Client: Which surface of the target does this binder cover?

Consultant: It covers the N-terminal helix and neighbouring strands of a Bradyrhizobium dihydroneopterin aldolase/epimerase domain-containing protein. All structures and binding effects here are computed predictions, not measurements.

Client: The target sequence is: MLKEALMNIMQPDNVIVKLRNVVVEASCGIHPWEQFPQRPNKLSIDVTLFAPLDKRRLKDFGYVDYDHIRTFLKSFPSRPHTPLLETLLDEIVDQCFVDKRVEACSVSILKLNIFNETEAAGVEVFRTRAQWK

The starting 88-residue minibinder is: GDDDFSEDDTPEQRAAKRKLKRELRRLLKRKRKEFEEKGSKDPLLRRYMMALFDTVAKGIEEIAKYDMNNPEDAEEFAFLQQAAAQAQ

Structure prediction before any mutation:
């Protein structure tokens, strides 16, 4: 922990991996109108991953894998109803840390067009690997 | 901070731990300043870098507790000494 963090601050070289505006439908929410399976929420999801760059990783196609996260998000329409966005948030964060190279992530979930007066409403979290567990 | 050294440390080992902590604290302060002045303004990258700085700060304060008779602790201590020396 100290050894790795120290090396990062001495020569910071980080890869930032981004999935922006992943739009998926999901059965979610606690409002009465959200309980109808034929009218799922449309979600906009942003994921940002932070990982240290290692020259050896470049030789091995040195990228942090975002495809498994993309696949996980695309499965949301088939999920059973999930009342709280925070539950989906926690699950996405778990996927972010599957790749051991990821040291931190940011995840945002917005329900699109949920209210007439706003374009979206939702939740966002930032987690380091230490905060995750 | 507090100098909560292991009771088993020799005077020589205490001096080495104090020197290393002092050198690493100076390095951390310099790197924080460099990042504040010349680093990225991206809010998420800044948050990540501040988390790294905090991790280093906490780790420096744990050096006093290293067991110099434990091979893993001794190896890490030597690594930190070399890193501090190279950073100067």
């Amino acid at each position: 922990m100290l050894k790795e963090a120290l090396m990062n601050i001495m020569q910071p070289d980080n890869v930032i991996v981004k999935l922006r505006n992943v739009v998926v439908e999901a059965s979610c929410g606690i409002h009465p109108w959200e309980q109808f399976p034929q009218r799922p929420n449309k979600l906009s999801i942003d994921v940002t991953l932070f990982a240290p760059l290692d020259k050896r990783r470049l030789k091995d196609f040195g990228y942090v894998d975002y495809d498994h996260i993309r696949t996980f998000l695309k499965s949301f329409p088939s999920r059973p109803h999930t009342p709280l966005l925070e539950t989906l948030l926690d699950e996405i964060v778990d996927q972010c840390f599957v790749d051991k190279r990821v040291e931190a992530c940011s995840v945002s979930i917005l329900k699109l067009n949920i209210f007439n007066e706003t374009e979206a409403a939702g939740v966002e979290v930032f987690r380091t690997r230490a905060q995750w567990k | 901070g507090d100098d909560d050294f292991s009771e088993d440390d020799t005077p020589e080992q205490r001096a080495a731990k104090r020197k290393l902590k002092r050198e690493l604290r100076r390095l951390l302060k310099r790197k924080r300043k460099e990042f504040e002045e010349k680093g990225s303004k991206d809010p998420l990258l800044r948050r990540y870098m501040m988390a790294l700085f905090d991790t280093v700060a906490k780790g420096i304060e744990e050096i006093a507790k290293y067991d110099m008779n434990n091979p893993e602790d001794a190896e890490e201590f030597a690594f930190l000494q070399q890193a501090a020396a190279q950073a100067q």

Each design mutates the best binder so far, the template. Binder A51, in helix 3, grazes target T128. Does A51->R weaken or strengthen the association?

Consultant: It weakens the predicted association, leaving no reliable placement. Arginine is probably too long for this spot against the strands.

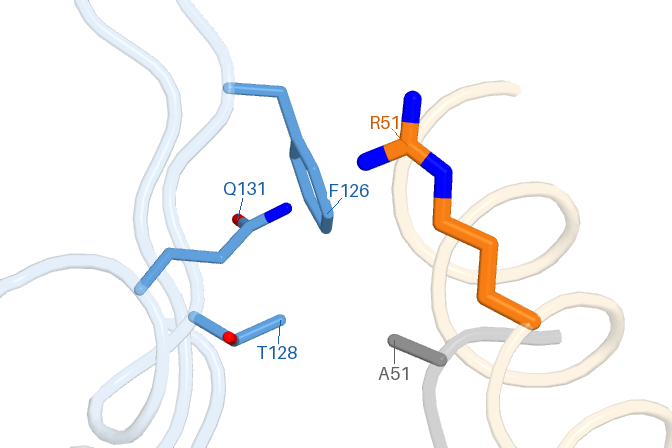
A51->R near target F126, T128 and Q131, with the old side chain gray, the new orange and target residues blue. These views use one predicted model apiece and draw its polar contacts as dashes; the text goes by what most predictions agree on, which may be fewer bonds.

Client: In helix 2, K31 touches target I9 and M10 and hydrogen-bonds to M10's backbone. In helix 4, F79 touches target K3 and M7. Is K31->I + F79->Q worse at binding than the template?

Consultant: No, they're predicted to be comparable, so the template stays. I31 keeps the packing without the hydrogen bond, and Q79 keeps target K3. Neither that bond nor the ring seems essential.

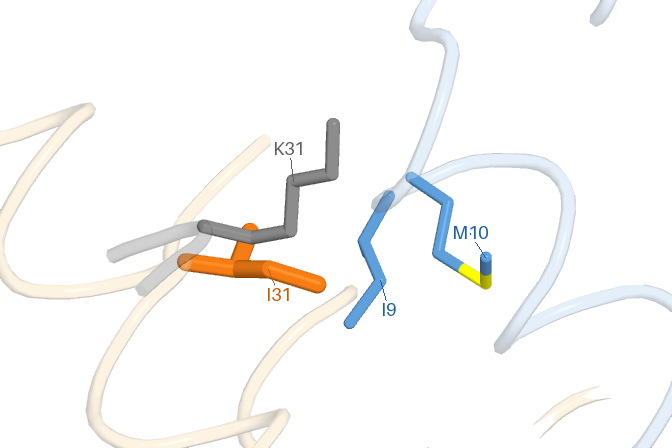
K31->I beside target I9 and M10.

Client: S6, in helix 1, has no lasting target contact. Does S6->H lose or gain affinity?

Consultant: Neither, as modelled. Histidine also makes no lasting contact, probably being too distant.

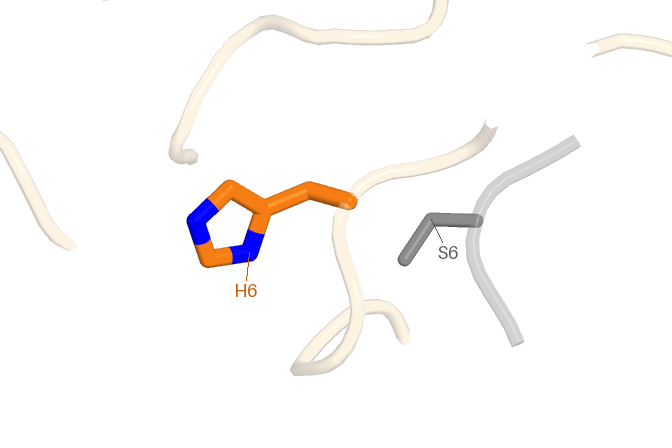
S6->H, with no target residue close enough to draw.

Client: L44, in helix 3, rests on target T48, F50 and S106. Does L44->D weaken or strengthen binding?

Consultant: It strengthens predicted binding and becomes the template. D44 keeps target F50 and forms a salt bridge with target K18, while binder R47 gains one with target E124. Pairing charges across the strands likely outweighs the lost leucine packing.

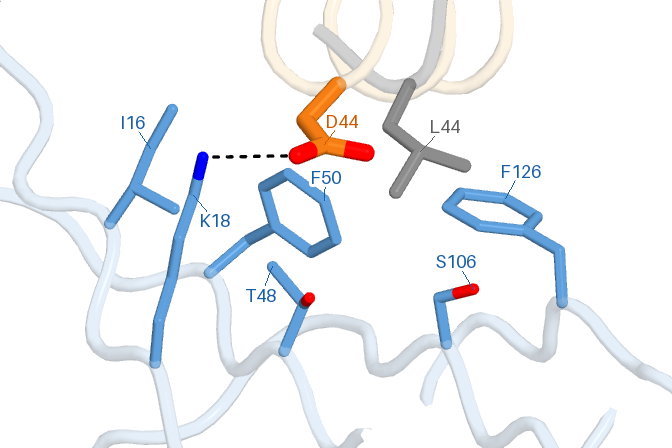
L44->D among target I16, K18, T48, F50, S106 and F126.

Client: Loop residue G39 has no steady partner, while L52 in helix 3 touches target A5 and N8. Is G39->K + L52->T worse?

Consultant: No, it's predicted to be better, and both mutations carry forward. K39 finds no partner, T52 keeps the same ones, and binder Y48 gains a hydrogen bond to target N8. The smaller threonine may let the helix settle, though neither mutation is isolated here.

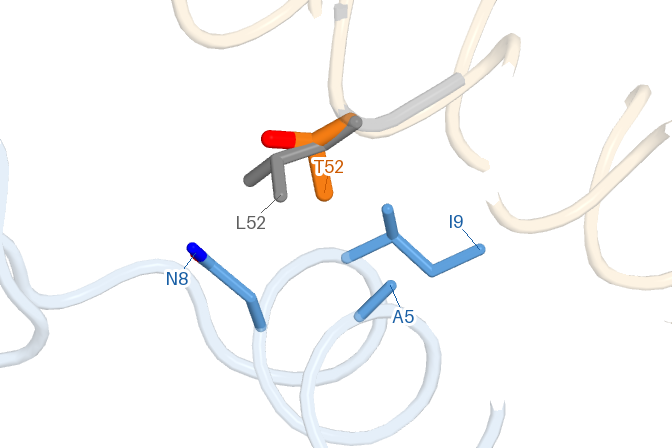
L52->T beside target A5, N8 and I9.

Client: Besides that bond, Y48 touches target N14, F50, E103 and A104. V56, also in helix 3, nestles among target L2, A5, L6 and I9. Does Y48->W + V56->H lose or gain affinity?

Consultant: It loses much of its predicted affinity and has no dependable pose. Polar histidine may suit that hydrophobic patch poorly, and tryptophan may crowd the strands.

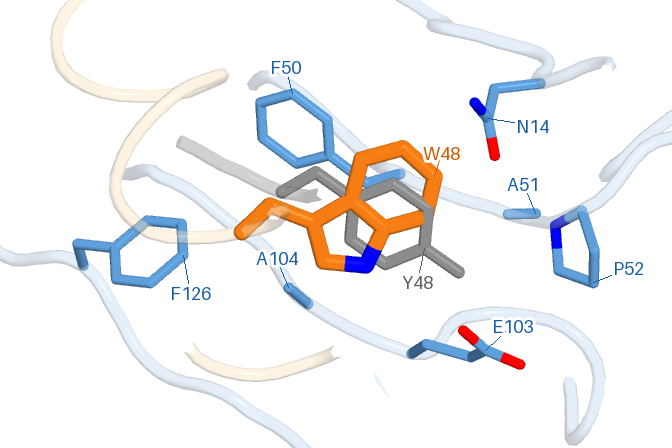
Y48->W near target N14, F50, E103 and A104.

Client: L27, in helix 2, touches target M10. K31 holds target I9 and M10, and F79 meets target K3 and M7. Does L27->R + K31->E + F79->Y weaken or strengthen the association?

Consultant: It greatly weakens it in the prediction. R27 and Y79 keep their partners, but E31 loses target M10, and helix 3 loses some packing. Rearranging charges around hydrophobic target residues may be the cost.

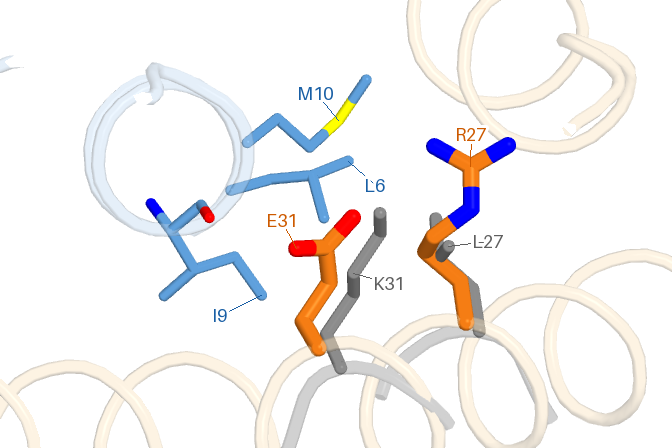
K31->E and L27->R near target L6, I9 and M10.

Client: In helix 3, F53 lies against target I9, and I63 against target L2. Is F53->I + I63->A worse?

Consultant: Yes, computed binding is far worse, with no trustworthy placement. Both mutations shrink hydrophobic side chains, plausibly loosening the hold on the target helix.

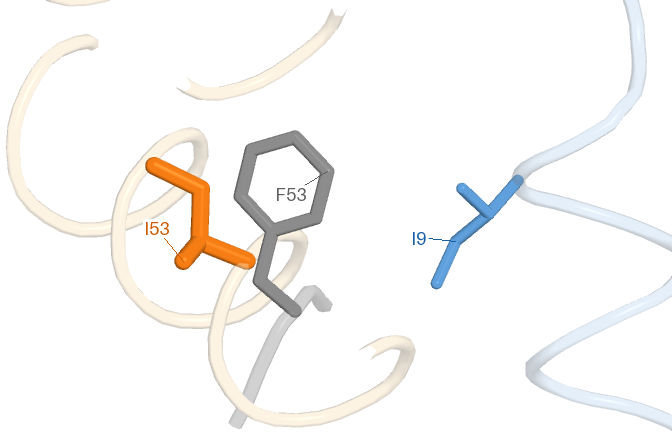
F53->I beside target I9.

Client: L45, in helix 3, only brushes target I16 and F50. Does L45->W lose or gain affinity?

Consultant: A large loss is predicted. W45 reaches target P12, N14 and I16, but binder K31 loses its hydrogen bond and T52 leaves target N8. The bulky ring may shift the binder off its seat.

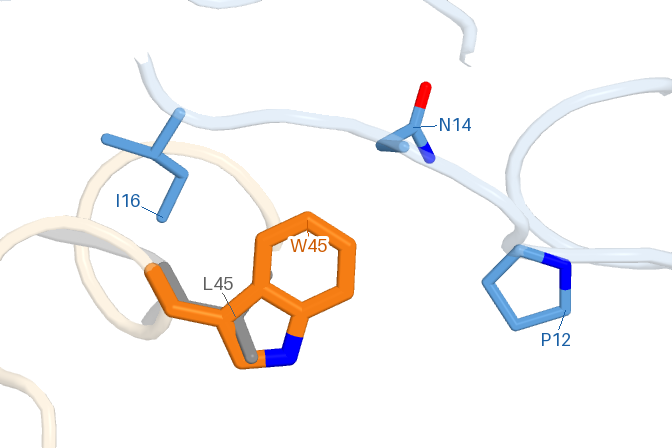
L45->W beside target P12, N14 and I16.

Client: E76, in helix 4, skims target L2 and K3. Does E76->F weaken or strengthen binding?

Consultant: Neither, by prediction, so it isn't kept. F76 sits against both residues, but extra packing here apparently adds little.

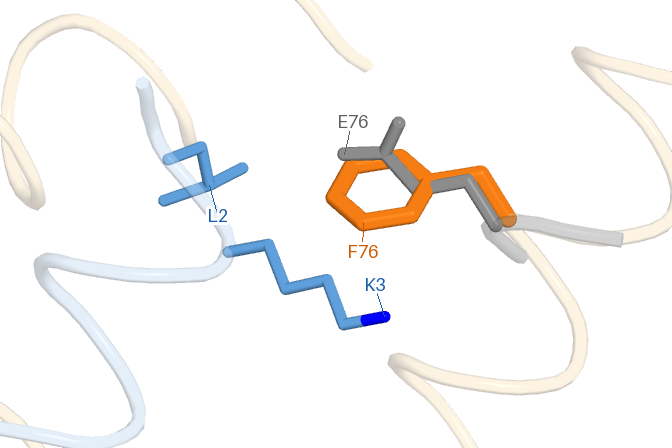
E76->F beside target L2 and K3.

Client: K31 holds target I9 and M10, and A83 in helix 4 also touches that methionine. Is K31->R + A83->G worse?

Consultant: Yes, far worse as modelled, with no reliable pose. Glycine removes a packing methyl and tends to destabilize helices, while arginine's broad tip may fit poorly. Either could be responsible.

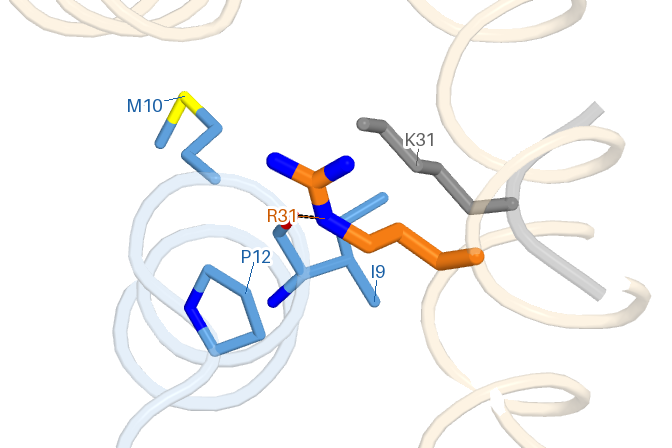
K31->R near target I9, M10 and P12.

Client: E76 skims target L2 and K3, and F79 covers target K3 and M7. Does E76->R + F79->L lose or gain affinity?

Consultant: It loses predicted affinity. R76 has no steady contact, and L79 keeps only target K3. Arginine may be repelled by that lysine, since losing target M7 is tolerated in the earlier glutamine design.

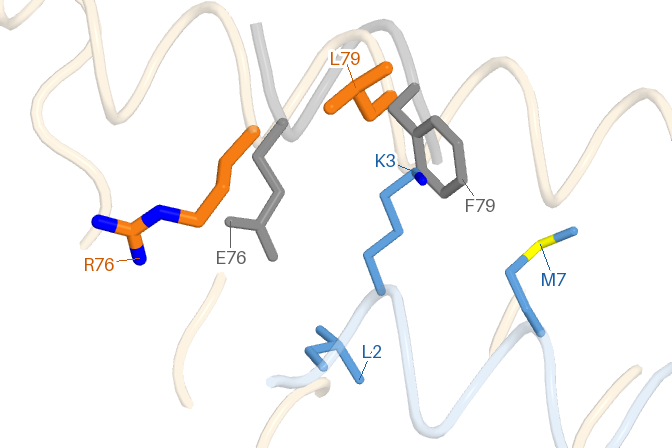
F79->L and E76->R near target L2, K3 and M7.

Client: M49, in helix 3, touches target I9 and P12, and A83 touches target M10. Does M49->F + A83->Q weaken or strengthen the association?

Consultant: It's expected to weaken it sharply. F49 trades target I9 for N14, and Q83 meets target L6 instead of M10. The larger side chains may displace the target helix.

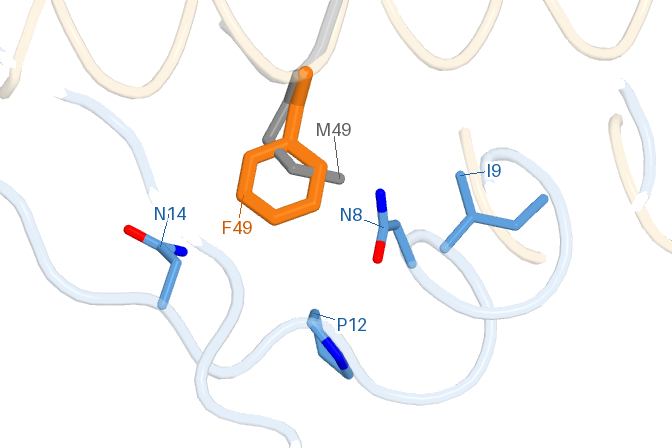
M49->F near target N8, I9, P12 and N14.

Client: L45 brushes target I16 and F50, Y48 spans target N8 and the strands, and F79 covers target K3 and M7. Is L45->F + Y48->Q + F79->L worse?

Consultant: Yes, it's predicted to be far worse, without a credible placement. A ring at binder position 45 is suspect, given the tryptophan result, but the effects can't be separated here.

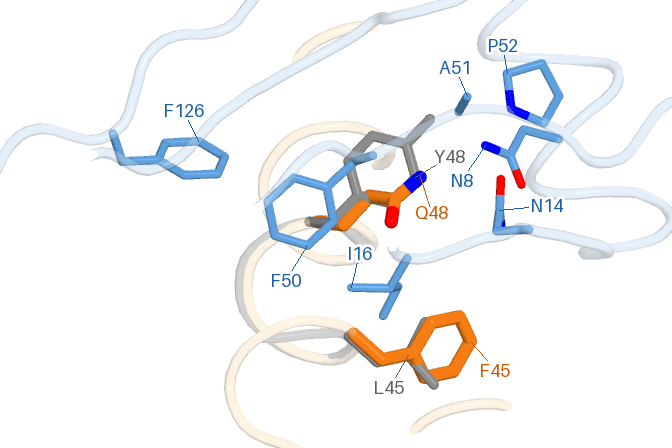
Y48->Q and L45->F, laid onto the earlier design's pose, near target N8, N14, I16 and F50.

Client: L27 touches target M10, R47 in helix 3 pairs with target E124 and touches F126, and Y48 bonds to target N8. Does L27->V + R47->I + Y48->W lose or gain affinity?

Consultant: It loses affinity in the prediction. V27 scarcely reaches target M10, I47 keeps F126 without the salt bridge, and W48 touches target N14, F50 and A51 without bonding to N8. These losses probably add up.

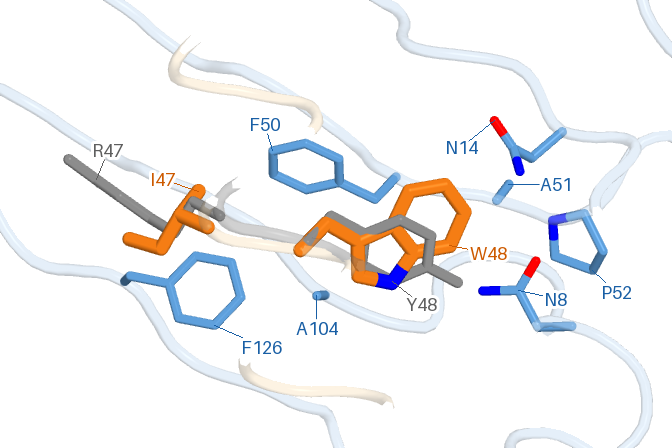
Y48->W and R47->I near target N8, N14, F50 and F126.

Client: F53 rests on target I9. Does F53->I alone weaken or strengthen binding?

Consultant: It greatly weakens predicted binding, again with no dependable pose, even with binder I63 intact. Hydrophobicity seems insufficient here, as short, branched isoleucine probably lacks the ring's reach.

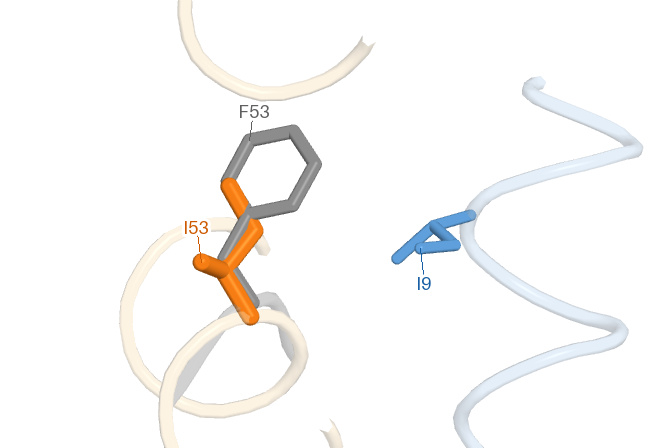
F53->I next to target I9.

Client: K39, in the loop, has no steady target partner. Is K39->Q worse?

Consultant: No, the predictions are comparable, and lysine stays. Glutamine has no partner either, suggesting that the earlier gain doesn't depend on a positive charge here.

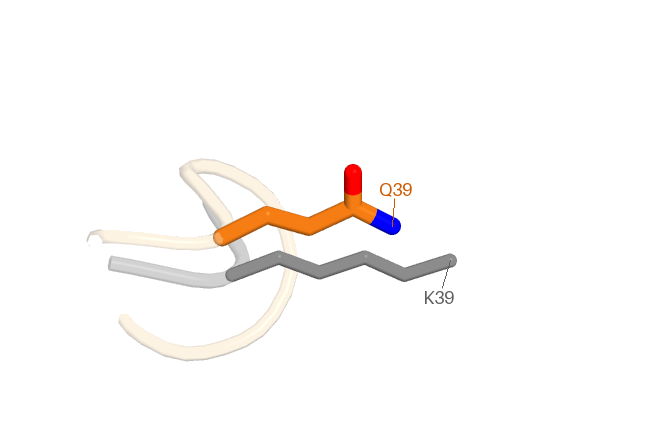
K39->Q, with no target residue near enough to show.

Client: L45 lightly touches target I16 and F50. Does L45->F alone lose or gain affinity?

Consultant: It loses heavily, as computed. F45 meets target N14 and I16, but binder K31's hydrogen bond and T52's contact with target N8 disappear, just as with tryptophan. Both rings seem too bulky for this position.

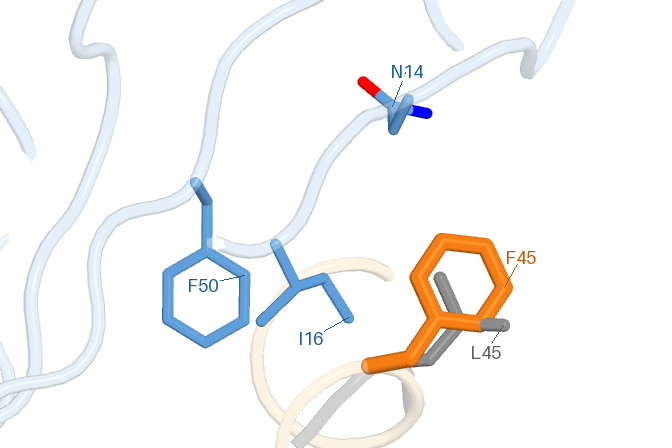
L45->F beside target N14, I16 and F50.

Client: Y48 bonds to target N8 and touches N14, F50, E103 and A104. M49 meets target I9 and P12, and F79 meets target K3 and M7. Does Y48->A + M49->K + F79->Q weaken or strengthen the association?

Consultant: It strengthens the predicted association and becomes the template. A48 keeps target F50, K49 hydrogen-bonds to target N14 and forms a salt bridge with E103, and Q79 hydrogen-bonds to target K3. Binder K38 gains a bond to target P12's backbone, while binder K31's hydrogen bond and the D44 and R47 salt bridges go. Removing tyrosine may open lysine's path to target E103, though no single mutation can be credited.

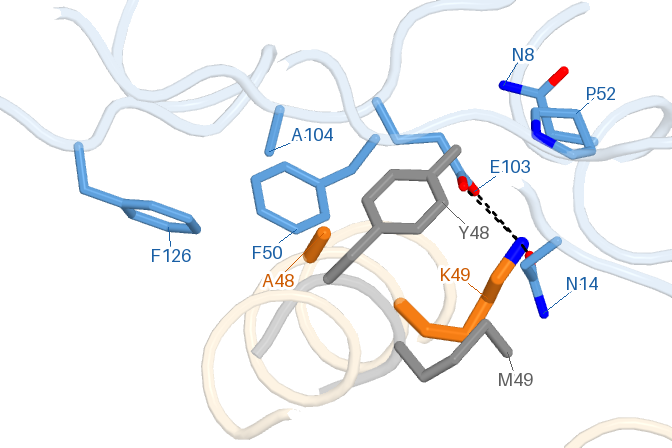
Y48->A and M49->K near target N8, N14, F50 and E103.

Client: Which design is best overall?

Consultant: That one, with predicted binding far better than the start. It carries G39->K + L44->D + Y48->A + M49->K + L52->T + F79->Q, and its interface is modelled with confidence.

Its sequence is: GDDDFSEDDTPEQRAAKRKLKRELRRLLKRKRKEFEEKKSKDPDLRRAKMATFDTVAKGIEEIAKYDMNNPEDAEEFAQLQQAAAQAQ

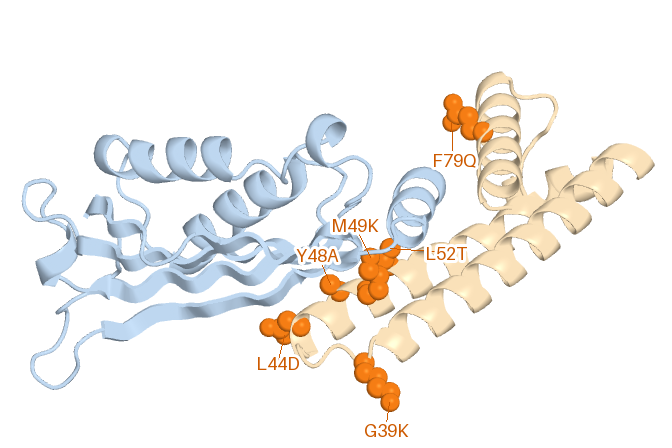
The final complex, with the target pale blue, the binder pale orange and side chains that differ from the start as orange spheres.

Client: What does this target want from a binder?

Consultant: The predictions favor hydrophobic cover for the target helix. Binder F53 sets a ring against target I9, compact V56 fits among target L2, A5, L6 and I9, and binder L24, L27, I63 and L80 surround them.

Toward the strands, they favor aspartate at binder position 44, and small A48 together with K49 reaching target N14 and E103. Binder T52 also hydrogen-bonds to that glutamate, and Q79 offers target K3 a polar partner, though these choices, apart from the aspartate, are supported only in combinations.

They disfavor aromatic rings at binder position 45, arginine at 51 and isoleucine at 53. Histidine at 56 and replacements for A83 are suspect, with less certainty. Individual polar bonds appear exchangeable, so the fit of the whole interface matters more than any contact a new side chain adds.